# Mutating a helical minibinder against a Gillisia outer membrane protein

The starting design was a 67-residue minibinder that laid two helices across the strands of its target, a Gillisia outer membrane protein with a beta-barrel domain. All structures and binding effects described here were computed, and none was observed experimentally.

Target sequence: MTLIFFISAGADIRNAVYKGTVNGRGFDGVFRFGARKEKIQVDLFYEIFKIIEYKSFGITLNYVLMPDKKLTPLLGIELGMIQRPKHLYPSLAALGELDYHFGPFFIYIKGEIKVRPDINDKIKGSVYGGLGYKFN

Starting binder: HMTEHERRSQATLARIEGIFQAILRRNQRRLARLKAEGDPANAVKIRETRSLIILARVNIAGVRLLA

The interface was mostly hydrophobic. On binder helix 1, S9, T12 and L13 gathered around target F5, while I16 met target F33 and F20 met target L44. Helix 2 ran from target L88 past F57, L79 and I59 to I40 and V42. Binder E48 hydrogen-bonded to the backbone of target L88, and the backbones of binder L66 and A67 to target K37.

1. L13M scored far below the starting design. In helix 1, leucine had rested against target L3 and F5, but the methionine variant could not be placed reliably. Both side chains are hydrophobic, so leucine's branched shape may have mattered.

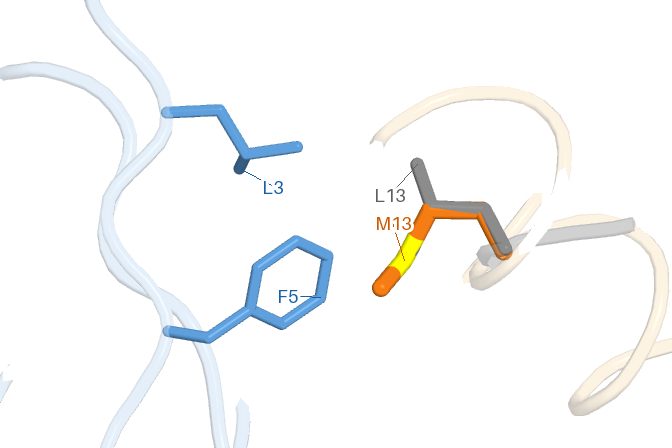
L13M overlaid on the earlier pose near target L3 and F5, with the old side chain gray, the new one orange and target residues blue. Throughout, dashed lines are the polar contacts of just the one model drawn; the text follows the consensus of the predictions, so the two can differ.

2. With E48G/S51D, the design fell far below the running best, still the original. These helix 2 positions had touched target L88 and M81, and no dependable pose remained. Glycine cannot make a side-chain hydrogen bond, and aspartate brings charge near a methionine; either could have been responsible.

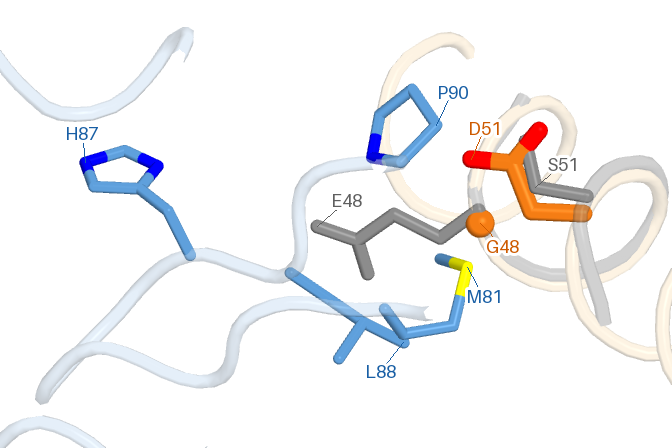
E48G/S51D on the earlier pose, beside target M81, H87, L88 and P90.

3. L13G/S51E also scored far below the running best, with its placement uncertain. Glycine removed the side chain that had met target L3 and F5, and it tends to weaken helices. Glutamate introduced a charge where serine had met target M81. Their effects could not be separated.

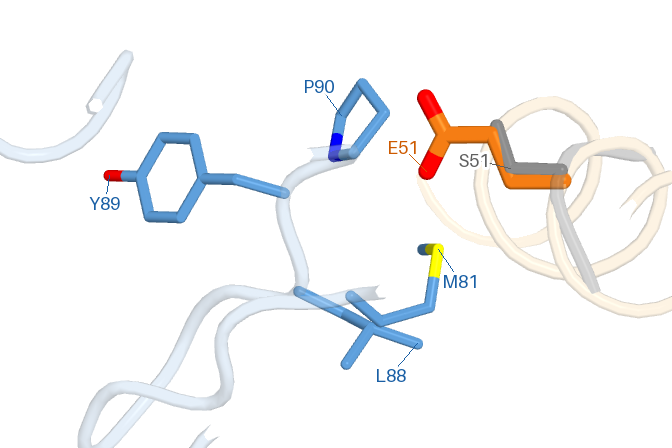
S51E on the earlier pose, near target M81, L88 and P90.

4. The single mutation S9T ended far below the running best. Serine had fitted against target L3 and F5, whereas the threonine variant had no convincing pose. The added methyl group may have crowded this spot or suited helix 1 poorly.

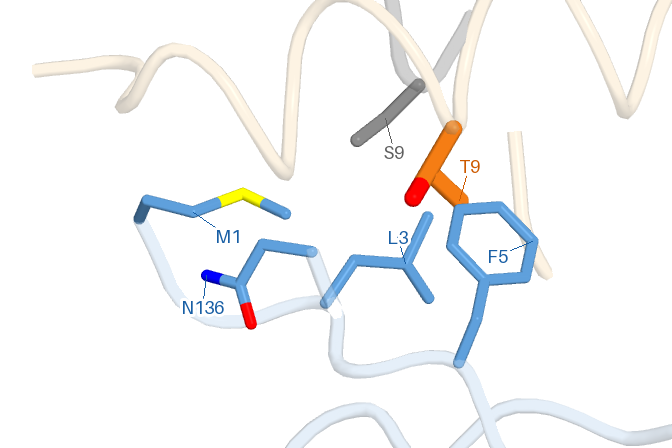
S9T on the earlier pose, among target M1, L3, F5 and N136.

5. H5F/L55E scored far below the running best and yielded no trustworthy complex. Binder H5 had touched target N136, and binder L55 had covered target F57, G58 and G80. Burying glutamate on that nonpolar patch would probably be costly, although the loss of the polar histidine may also have contributed.

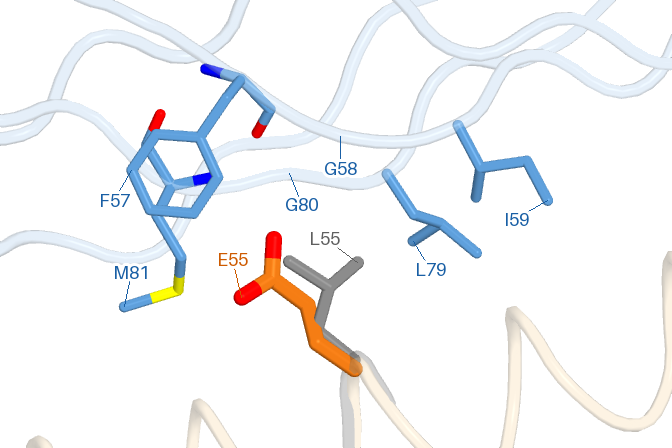
L55E on the earlier pose, facing target F57, G58, L79 and G80.

6. L55M/N59D scored above the running best and replaced it. Methionine gave up target F57 but kept G58 and G80 and reached I59, L79 and M81. Binder N59 had lain against target I59, whereas aspartate only grazed L44, G58 and I59. The flexible methionine's wider reach might explain the gain, but neither mutation was tested alone.

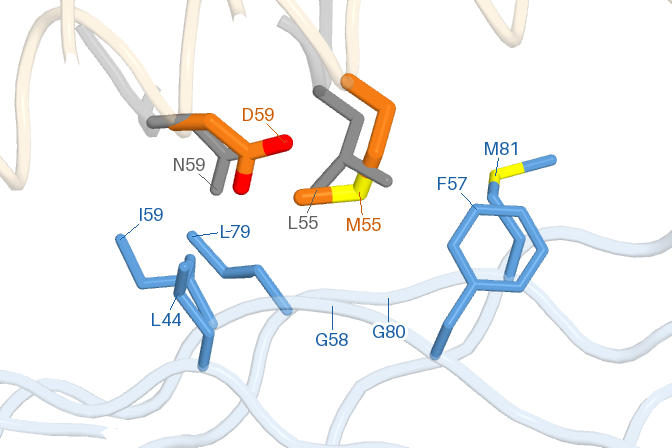
L55M/N59D with target L44, F57, G58, I59, L79, G80 and M81.

7. The pair E48L/A67Q came in far below the new running best, without a reliable pose. Leucine could not reproduce the glutamate's hydrogen bond to the backbone of target L88, a plausible cost. Binder A67, in the terminal loop, had bonded to target K37 through its backbone, so glutamine's effect was harder to infer.

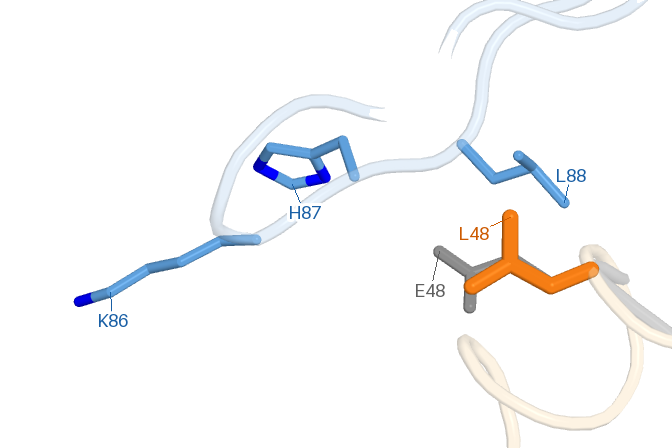
E48L on the earlier pose, next to target K86, H87 and L88.

8. F20Y/G62V scored far below the running best, and its position on the target was unresolved. Tyrosine added a hydroxyl to the helix 1 ring that had met target L44. Valine, which branches close to the backbone and is a poor helix former, replaced a helix 2 glycine that had just brushed target V42, I59 and L61. Either change might have disturbed the fit.

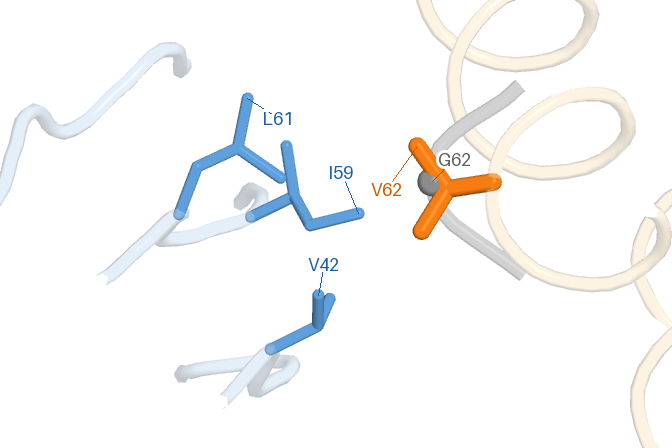
G62V near target V42, I59 and L61.

9. L52F/L66S likewise fell far below the running best, leaving no credible pose. Binder L52 had sat against target F57 and L88, and binder L66 against target L3, A35 and V42. A ring may have been too bulky at the first site, or serine too small and polar at the second.

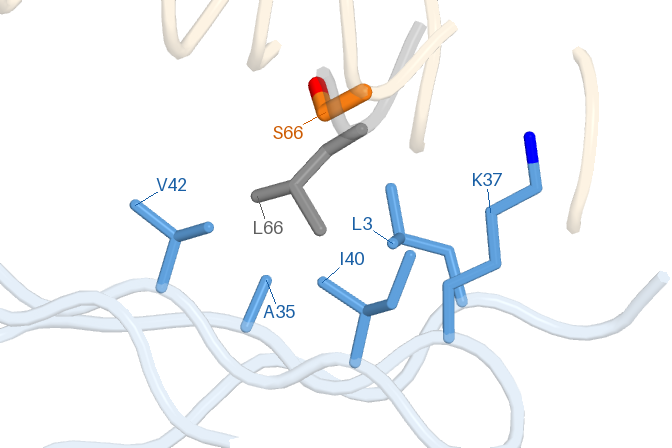
L66S on the earlier pose, with target L3, A35, K37, I40 and V42.

10. G62L scored above the running best and was carried forward with L55M/N59D. Leucine settled against target V42, I59 and L61, which glycine had hardly reached. It probably filled a hydrophobic gap while also favoring the helix. Nearby, binder D59 took up packing against target I59 as binder M55 lost it.

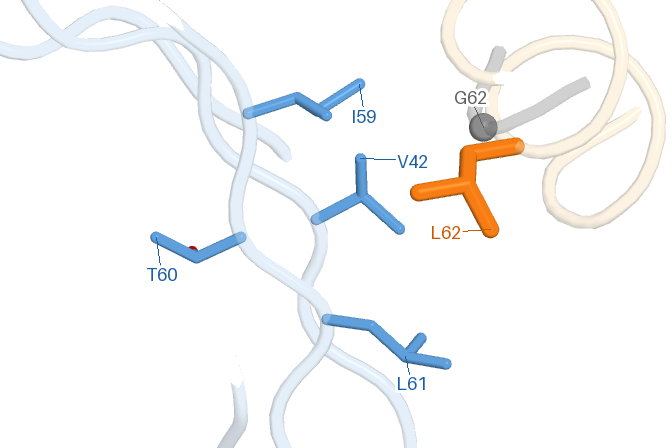
G62L beside target V42, I59, T60 and L61.

11. S51G scored about level with the running best and was not kept. Glycine retained only a faint contact with target M81, and binder L65 lost its contact with target I40. The serine side chain therefore seemed to contribute little.

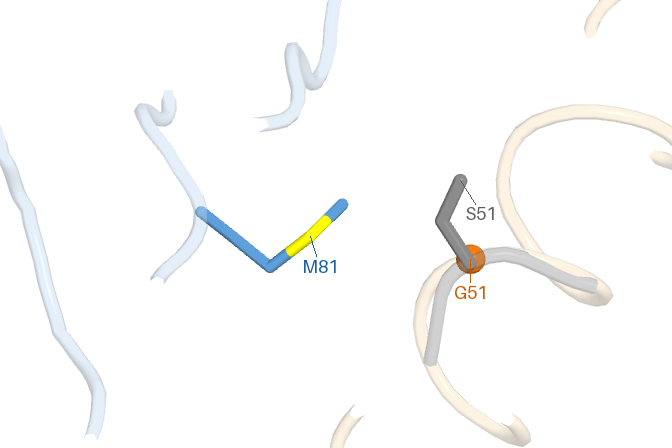
S51G opposite target M81.

12. L13Y dropped the design far below the running best. The leucine contacts with target L3 and F5 gave way to an uncertain pose. A large ring with a polar tip presumably fitted badly where even methionine had not been tolerated.

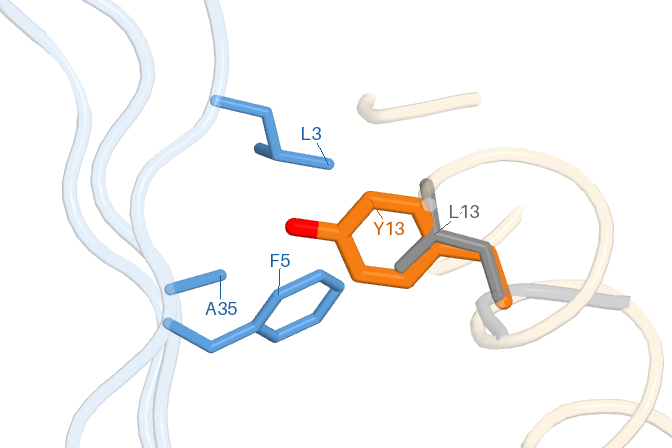
L13Y on the earlier pose, near target L3, F5 and A35.

13. L13F/A67D scored far below the running best, again without a dependable placement. Phenylalanine's bulk beside target L3 and F5 may have posed the same problem as tyrosine's. However, aspartate also added charge to the binder terminus that had bonded to target K37, so the cause remained open.

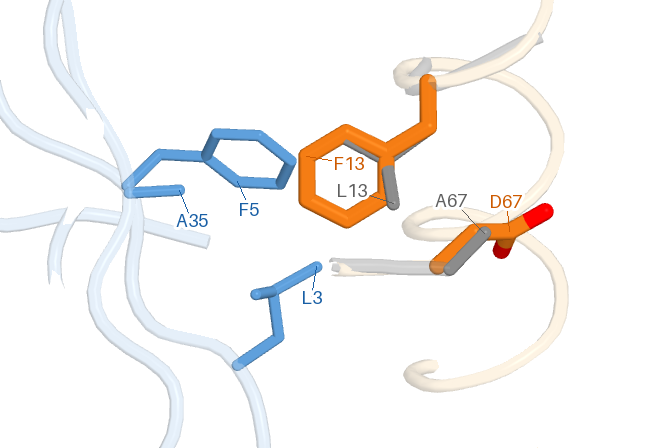
L13F, from L13F/A67D, on the earlier pose beside target L3, F5 and A35.

14. M55I/L62F scored below the running best. Isoleucine kept target L79, G80 and M81 but lost G58. Phenylalanine kept the leucine's partners and added target T60. Binder L65 traded target I40 for L61, and binder L66 gained target A35. The added contacts brought no net benefit, perhaps because the ring displaced the helix end or isoleucine fitted less closely.

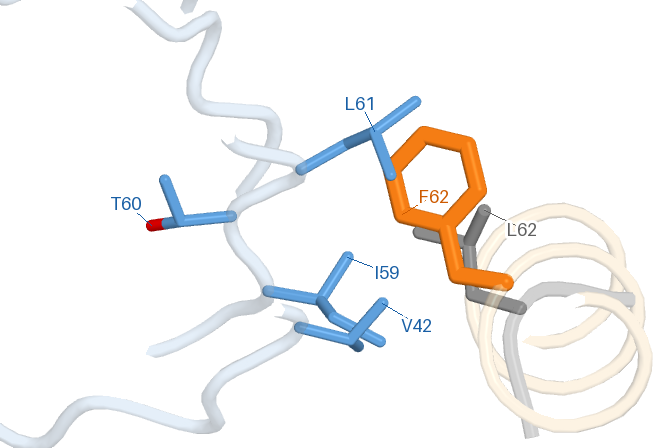
L62F with target V42, I59, T60 and L61.

15. L13D landed far below the running best and could not be positioned with confidence. Aspartate put a short, charged side chain where leucine had met the nonpolar target L3 and F5. Together with the methionine and tyrosine results, this suggested that the site needed both hydrophobicity and a particular shape.

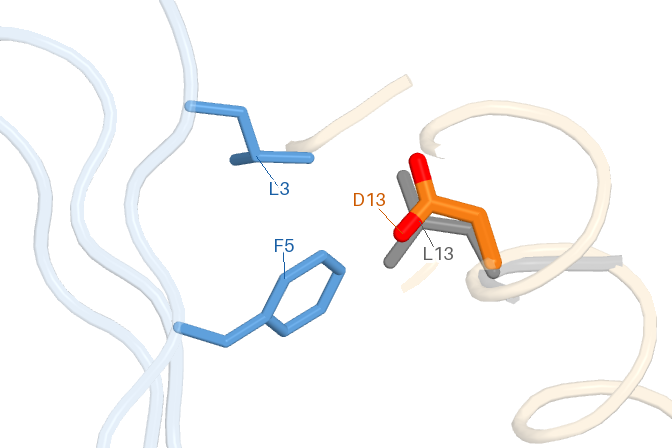
L13D on the earlier pose, facing target L3 and F5.

16. S51N/M55L scored above the running best and took its place. Asparagine, like serine, lay against target M81. The restored leucine regained target F57, kept G58, L79 and G80, and released M81. Renewed packing against the aromatic ring may have helped, as may the larger neutral side chain at binder position 51, but the round did not distinguish them.

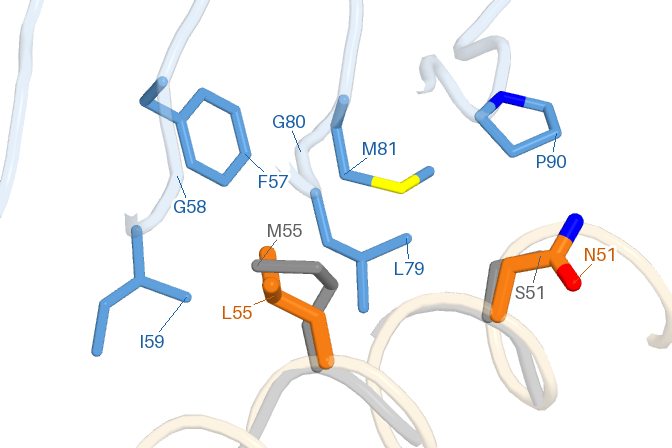
S51N/M55L with target F57, G58, L79, G80 and M81.

The best design overall carried S51N/N59D/G62L, with the original leucine back at position 55. It scored far above the starting design, and its interface was predicted with confidence.

Final binder: HMTEHERRSQATLARIEGIFQAILRRNQRRLARLKAEGDPANAVKIRETRNLIILARVDIALVRLLA

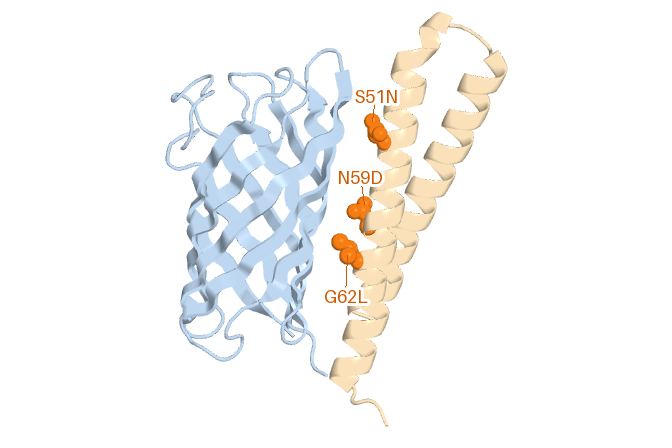
The final complex, with the target pale blue, the binder pale orange and side chains that differ from the start as orange spheres.

For this target, the predictions favored well-fitted hydrophobic side chains, chiefly leucines, along both helices. The clearest cases were binder L13 against target L3 and F5, and binder L62 against target V42, I59 and L61, with a small serine at binder position 9. Binder F20, L52, L55 and L66 extended the nonpolar surface, and E48 and the terminal backbone supplied hydrogen bonds to target L88 and K37, although these positions were changed only in pairs. Binder position 55 also accommodated methionine, position 51 accepted serine, glycine or asparagine, and position 59 tolerated aspartate.

The predictions argued against threonine at binder position 9 and against every replacement tried for L13. More tentatively, they disfavored acidic residues at binder positions 51 and 55, valine or phenylalanine at 62, and giving up the hydrogen bond from E48.